# Substitutions in a minibinder against a Cellvibrionaceae helix-turn-helix regulator

The target was a helix-turn-helix transcriptional regulator from Cellvibrionaceae.

Target sequence: MNFIERIKELCRLEDLSREDFAEMCGMRYTRINNVLNSRGHIRIDELEQIGNAFPEYKHWIVFGVELPEAGQISPMTKHESGNSH

Starting binder sequence: PLKKSELIKILKTYVQSTEELLDEYGDDDDAAALFLKWAKEAFAALAKLADEIDEEDEEEDDDENGGSASAALRKYLKKFKKYIKKLEKAINN

Modelled complex:
């Protein structure tokens, strides 16, 4: 259970294409596609860019943990408590 | 507010995840430095939420990055484990 799998799950839950995800993170599509297809290790500056693009998910992405008291949640929790009327 | 048992669960998850990251990326000092940065952020937030978790961070006498970022992260993980043990002791009393 690593952060690559959590990034894929983030894209699925947020209905983001890999192109949309790359644009939000300020990364090239080909770079994102290679990382998610296991064609190389993600670079640390890239992981930091992802965390900066999704500041409320960064701990969940990297550590797989939620701490709502510090503003750290998961996309699943946001969707469940995002609260339809 | 968070209960001590909930704080222990959260801390254990952070520690376990950090150990897994060190196992995979432990030879990458830049990776370890980023994980430490965000682990410290989580620790500071947890300490603010529960006073008996953080007693002033007075055991940071090796803040000079004792050599490598991997070594610093392992030291921080030891602080997490020590903190977990403090919480377990408080719950049992």
């Amino acid at each position: 259970m690593n952060f690559i799998e959590r990034i894929k799950e983030l894209c699925r839950l947020e209905d983001l294409s890999r192109e949309d995800f790359a644009e939000m993170c300020g990364m090239r599509y080909t770079r994102i596609n290679n990382v998610l297809n296991s064609r190389g290790h993600i670079r640390i500056d890239e992981l930091e860019q992802i965390g900066n693009a999704f500041p409320e998910y960064k701990h969940w992405i990297v550590f797989g943990v939620e701490l709502p008291e510090a503003g750290q949640i998961s996309p699943m929790t946001k969707h469940e408590s995002g609260n339809s009327h | 507010p968070l209960k001590k048992s909930e704080l222990i669960k959260i801390l254990k998850t952070y520690v376990q995840s950090t150990e897994e990251l060190l196992d995979e990326y432990g030879d990458d000092d830049d990776a370890a430095a980023l994980f430490l940065k965000w682990a410290k952020e989580a620790f500071a937030a947890l300490a603010k939420l529960a006073d008996e978790i953080d007693e002033e961070d007075e055991e940071e006498d090796d803040d000079e990055n004792g050599g490598s970022a991997s070594a610093a992260l392992r030291k921080y993980l030891k602080k997490f484990k020590k903190y977990i043990k403090k919480l377990e002791k408080a719950i049992n009393n």

Every structure and binding effect below was computed rather than measured.

## Round 1: L21Q and F35Y

Binder Leu21 lay against target Phe3, Val62 and Phe63, and binder Phe35 against target Phe3, Leu47 and Val62. With L21Q and F35Y, computed binding went down. Gln21 held no steady contact and Tyr35 kept only Val62, suggesting that this hydrophobic patch disfavored added polarity. The starting design remained the reference.

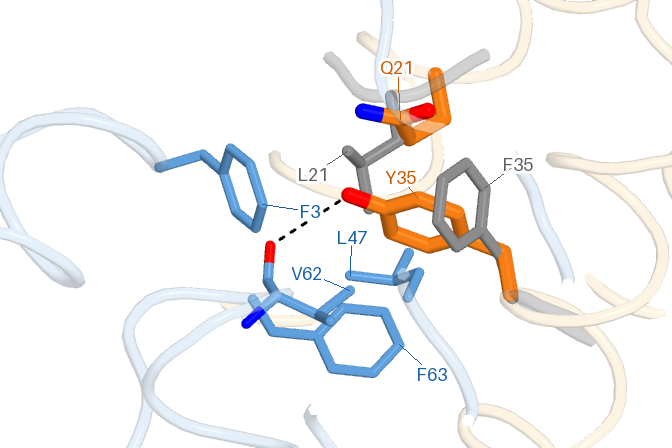
L21Q and F35Y near target Phe3, Leu47, Val62 and Phe63, with old side chains gray, new ones orange and target residues blue. Only one of the repeated predictions is pictured each time, with dashes for its possible hydrogen bonds; the description keeps to bonds found in a majority of the models.

## Round 2: D28R

D28R replaced a binder loop aspartate that had no lasting target contact. The variant was predicted to bind more tightly and became the reference. Arg28 only grazed target Ile44, while binder Leu49 gained contact with target Leu67. A positive charge may have better suited the target's acidic residues near Ile44.

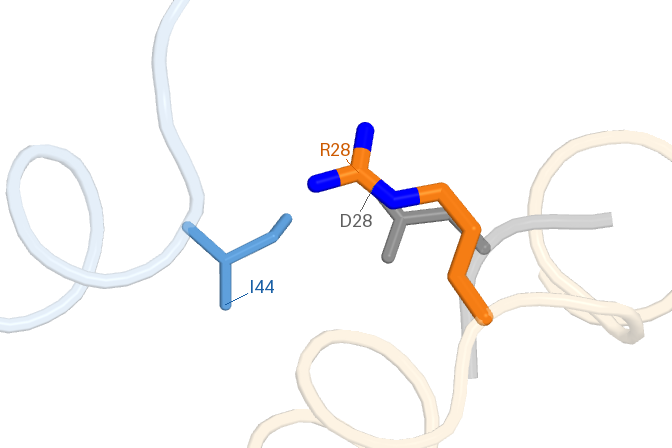
D28R beside target Ile44.

## Round 3: W38Y

W38Y shrank the binder tryptophan that covered target Glu48, Gly51, Lys58, Val62 and Phe63. This design was expected to be a weaker binder. Tyr38 reached target His59 but lost Glu48 and Gly51, and binder Ala39 and Leu49 lost target Phe63 and Leu67, respectively. The smaller ring probably filled the site less fully.

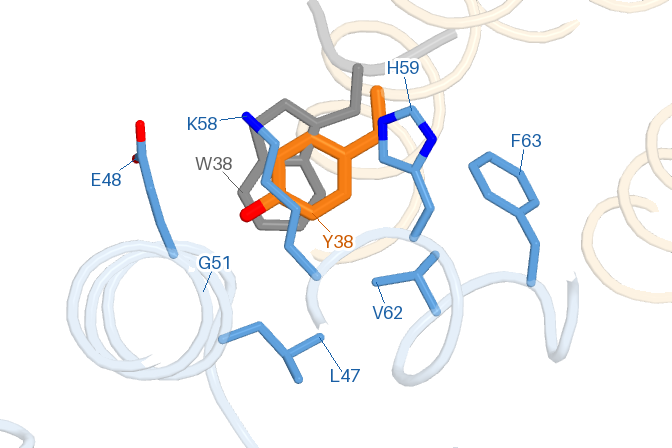
W38Y among target Leu47, Glu48, Gly51, Lys58, His59, Val62 and Phe63.

## Round 4: L2M, W38Y and A69D

The same Trp38 substitution was combined with L2M, where the binder's leucine rested on target Glu69, and A69D, outside the interface in binder helix 3. Computed binding went up, and all three entered the reference.

Tyr38 packed as in round 3 but added a backbone hydrogen bond to target His59. Met2 only brushed Glu69, and Asp69 made no steady contact. Since W38Y alone had lowered predicted binding, one or both companions apparently made the difference, though their own contacts did not show how.

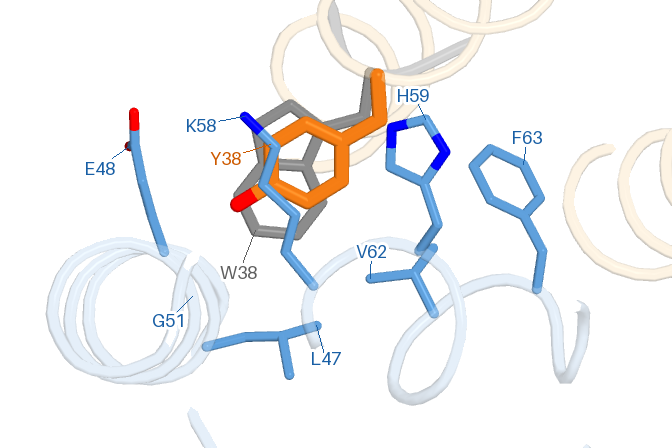
W38Y with target Leu47, Glu48, Gly51, Lys58, His59, Val62 and Phe63.

## Round 5: T13F and Y14N

In binder helix 1, Thr13 touched target Val65, while Tyr14 hydrogen-bonded to target His59 and lay against His59, Phe63, Val65 and Leu67. T13F with Y14N was predicted to bind far more weakly. No reliable complex emerged. Losing the broad tyrosine ring was a plausible cause, as was crowding at position 13.

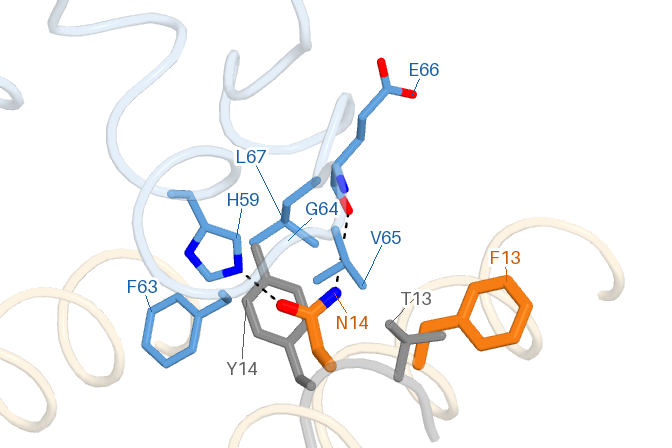
T13F and Y14N near target His59, Phe63, Gly64, Val65, Glu66 and Leu67.

## Round 6: F35L

F35L removed the binder ring that met target Phe3 and Val62. Computed binding fell. Leu35 merely skimmed target Val62 and Phe63, although binder Leu21 picked up Val62. Hydrophobicity alone seemed insufficient without the reach of phenylalanine.

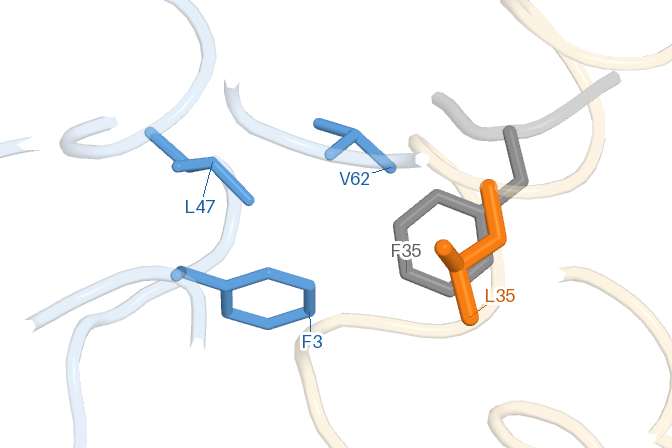
F35L beside target Phe3, Leu47 and Val62.

## Round 7: Y25M, L34K and Y38F

Binder Tyr25 touched target Phe3, binder Leu34 sat on target Ile44, Leu47 and Glu48, and binder Tyr38 met target Lys58, His59, Val62 and Phe63. The triple variant was expected to be a much weaker binder. It could not be placed with confidence. Burying a lysine may have been costly, but the three effects were not separated.

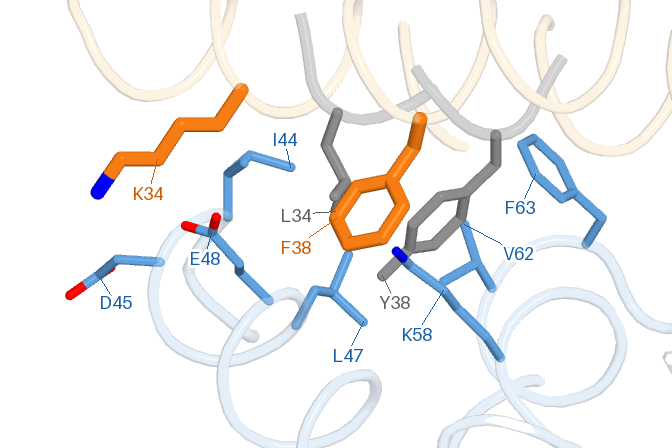
L34K and Y38F with target Ile44, Asp45, Leu47, Glu48, Lys58, Val62 and Phe63.

## Round 8: K37R and A42T

In binder helix 2, Lys37 formed a salt bridge with target Glu48, and Ala42 lightly touched target His59 and Leu67. K37R with A42T sent computed binding sharply down. Arg37 kept the bridge. Thr42 hydrogen-bonded to His59, while binder Tyr14 lost its hold on His59 and Leu67, so the branched threonine may have displaced it.

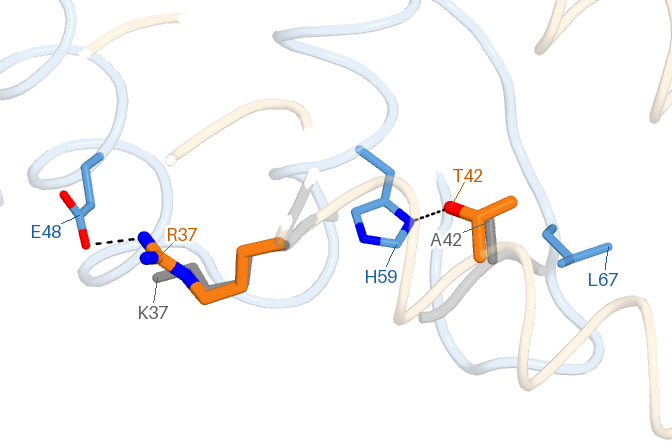
K37R and A42T near target Glu48, His59 and Leu67.

## Round 9: Y38F

Y38F alone removed the hydroxyl from the binder ring lying on target Lys58, His59, Val62 and Phe63. The design was predicted to bind much more weakly. Phe38 lost His59, including the backbone hydrogen bond, and binder Tyr14 and Ala31 lost target Leu67 and Ile44, respectively. The hydroxyl may have helped seat the single ring, an aid the larger tryptophan had done without.

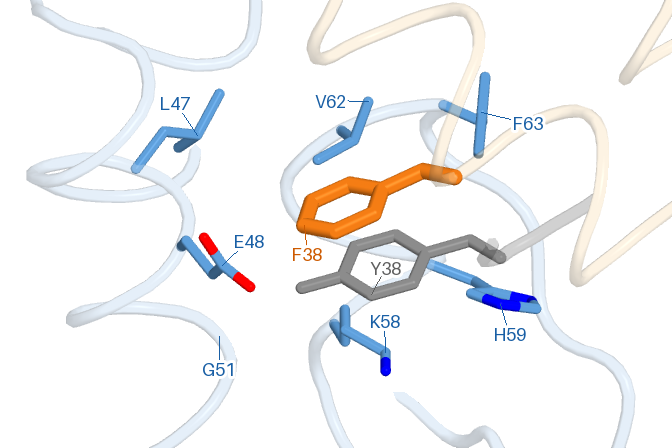
Y38F among target Leu47, Glu48, Gly51, Lys58, His59, Val62 and Phe63.

## Round 10: S17F, Y38Q and E41Q

Binder Ser17 hydrogen-bonded to the backbone of target Phe63. Binder Glu41 formed a salt bridge with target Lys58 and a hydrogen bond with target His59, both also touched by binder Tyr38. Replacing all three lowered computed binding greatly. No trustworthy pose remained, perhaps because of bulk at position 17 or the missing ring at 38.

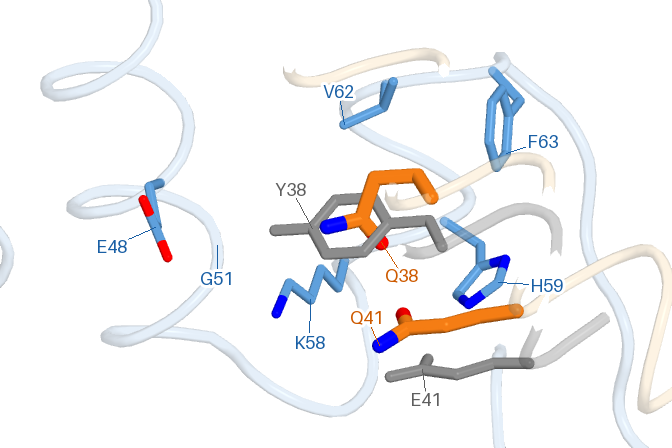
Y38Q and E41Q with target Glu48, Gly51, Lys58, His59, Val62 and Phe63.

## Round 11: S17N

S17N enlarged the binder serine nestled against target Phe63. A weaker binder was expected. Asn17 kept the hydrogen bond to the Phe63 backbone and added contact with target Met1, so the contacts did not explain the decline. A smaller side chain may simply have fitted better.

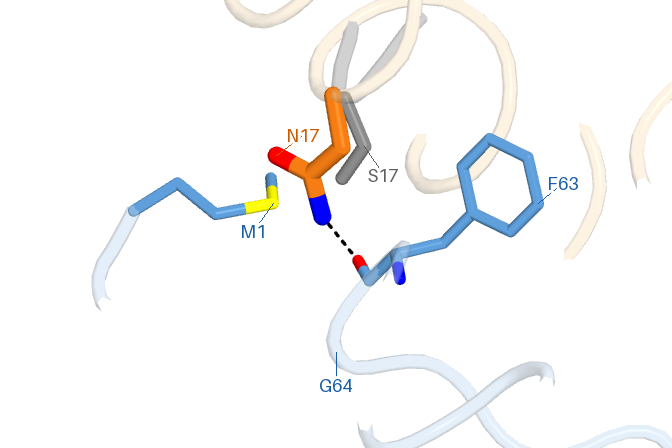
S17N beside target Met1, Phe63 and Gly64.

## Round 12: M2K, Y14A and A42Q

Binder Met2 grazed target Glu69, binder Tyr14 spanned target His59, Phe63, Val65 and Leu67, and binder Ala42 brushed His59 and Leu67. With all three substituted, computed binding dropped steeply. Lys2 gained a salt bridge to Glu69 and Gln42 leaned on His59, but Ala14 retained only a faint contact with Val65. The additions probably could not offset the lost tyrosine.

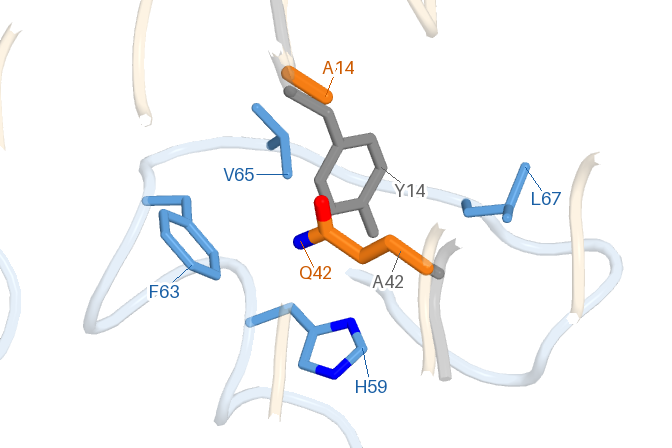
Y14A and A42Q near target His59, Phe63, Val65 and Leu67.

## Round 13: M2F and D30E

M2F and D30E altered binder residues that grazed target Glu69 and rested on target Ile44, respectively. The pair was predicted to bind far more weakly. Phe2 still hardly met Glu69, while Glu30 kept Ile44 but approached target Asp45. Binder Leu21, Tyr25 and Phe35 all lost target Phe3, possibly because repulsion between the acids shifted this end of the interface.

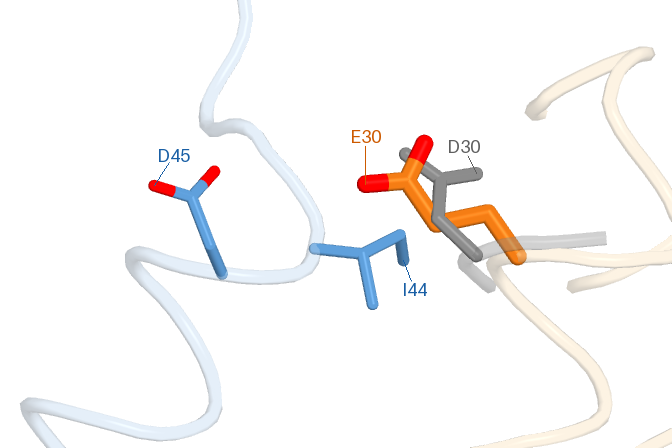
D30E beside target Ile44 and Asp45.

## Round 14: P1S and L49Q

Binder Pro1 had no steady target contact, and binder Leu49 lay against target Glu69. P1S with L49Q was expected to be a stronger binder and became the reference. Ser1 stayed free and Gln49 kept Glu69. A polar amide may have suited that acidic neighbor better, but neither substitution was tested alone.

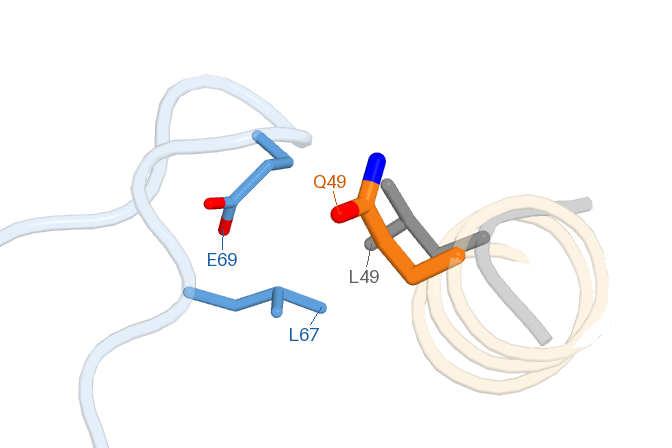
L49Q near target Leu67 and Glu69.

## Round 15: E41D

E41D shortened the binder acid that paired with target Lys58 and His59. Computed binding was essentially unchanged, and the reference kept Glu41. Asp41 lost both the salt bridge and the hydrogen bond, suggesting that they contributed little overall.

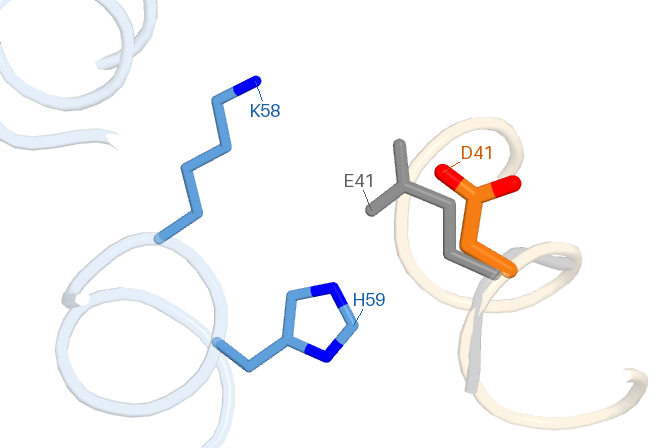
E41D beside target Lys58 and His59.

## Round 16: L34P and L46F

Binder Leu34 contacted target Ile44, Leu47 and Glu48, and binder Leu46 contacted target Leu67. L34P with L46F was expected to be a far weaker binder. Its placement on the target was uncertain. Proline lacks a backbone amide hydrogen and likely disrupted helix 2, though the bulkier Phe46 may also have hurt.

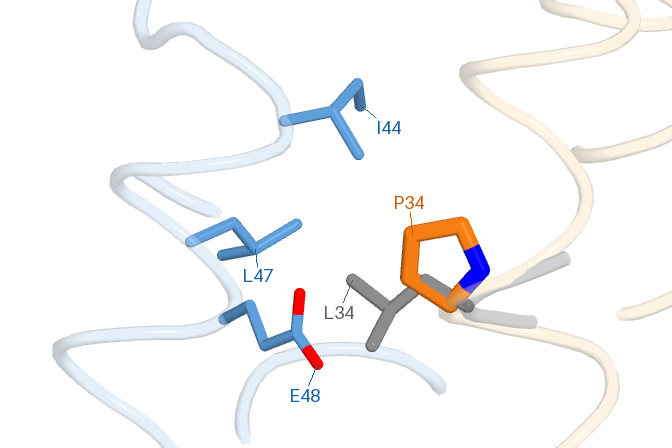
L34P, overlaid on the earlier design's pose, with target Ile44, Leu47 and Glu48.

## Round 17: I10T and L46M

Binder Ile10 skimmed target Val65, Glu66 and Leu67, the last of which also met binder Leu46. After I10T and L46M, computed binding went far down. Both new residues kept the old contacts, leaving the drop unexplained.

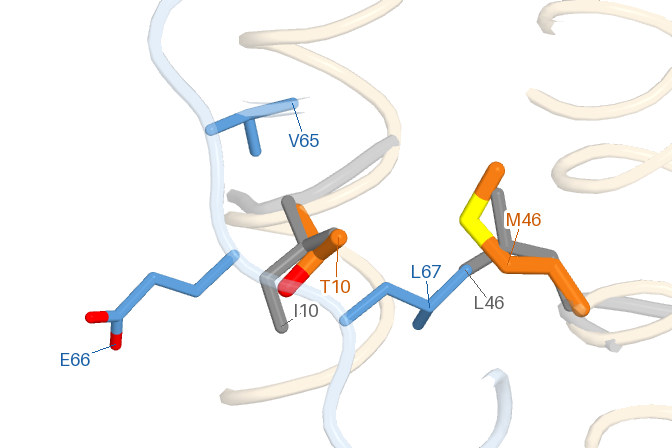
I10T and L46M near target Val65, Glu66 and Leu67.

## Round 18: A47V, A50G and G66D

Binder Ala47 and Ala50 in helix 2 and Gly66 in helix 3 had no stable target contacts. The substituted design was predicted to bind much more weakly. The new residues also stayed off the target, so the effect was presumably indirect. Glycine and valine both favor helices less than alanine does.

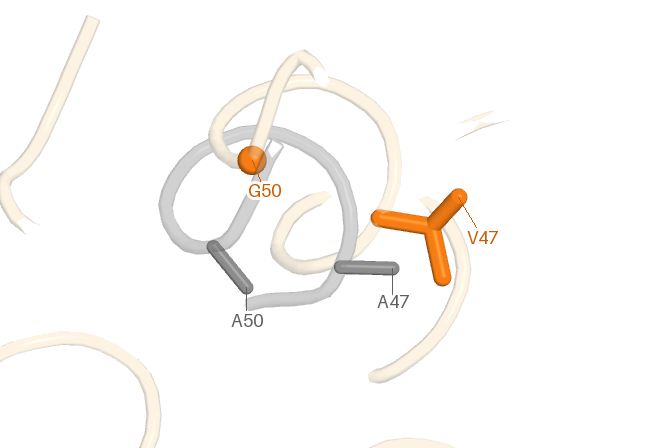
A47V and A50G, with no target residue close enough to draw.

## Round 19: L46M

L46M alone replaced the binder leucine resting on target Leu67. Computed binding fell sharply, showing that this substitution could account for round 17. Met46 still touched Leu67, and binder Ala45 gained target Ala70, so no lost contact explained it. Leucine's compact, branched shape may have fitted better than flexible methionine.

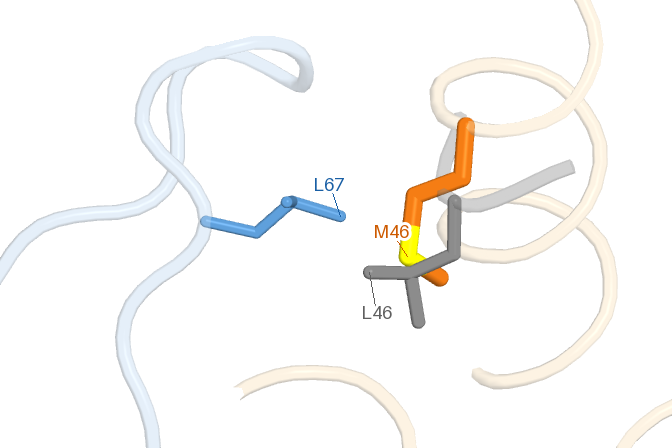
L46M beside target Leu67.

## The resulting design

The best design came from round 14 and carried P1S, L2M, D28R, W38Y, L49Q and A69D. It was predicted to bind far more tightly than the start, with a confidently modelled interface.

Final sequence: SMKKSELIKILKTYVQSTEELLDEYGDRDDAAALFLKYAKEAFAALAKQADEIDEEDEEEDDDENGGSDSAALRKYLKKFKKYIKKLEKAINN

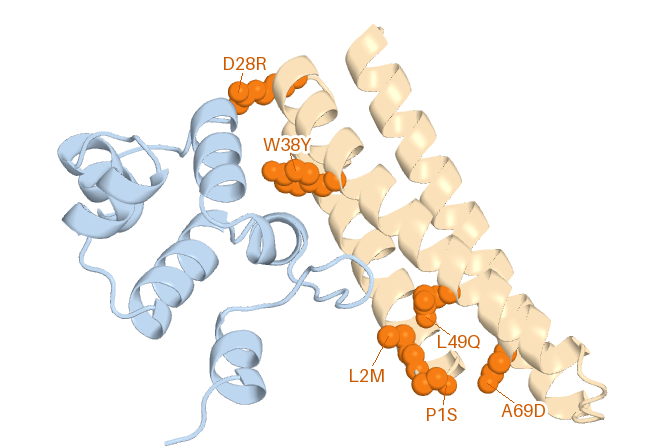
The final complex, with the target pale blue, the binder pale orange and the substituted side chains as orange spheres.

## What the predictions favored

The predictions favored two binder helices covering the target's hydrophobic surface. Binder Leu21, Tyr25 and Phe35 gathered around target Phe3, binder Leu34 covered target Ile44 and Leu47, and binder Leu46 met target Leu67. Near target His59 and Phe63, the preferred binder residues were tyrosine at 14, a small hydrogen-bonding serine at 17 and tyrosine at 38, which surpassed tryptophan only alongside L2M and A69D.

At the binder's edges, arginine at 28 helped and glutamine at 49 may have. Binder Lys37 kept its salt bridge to target Glu48, while that of binder Glu41 appeared dispensable.

The predictions disfavored even conservative changes at the main contacts, namely S17N, F35L, Y38F and L46M. Combined substitutions argued more tentatively against polar groups facing the hydrophobic patch, a longer acid near target Asp45, bulk at binder position 42 and residues that weaken the binder's helices.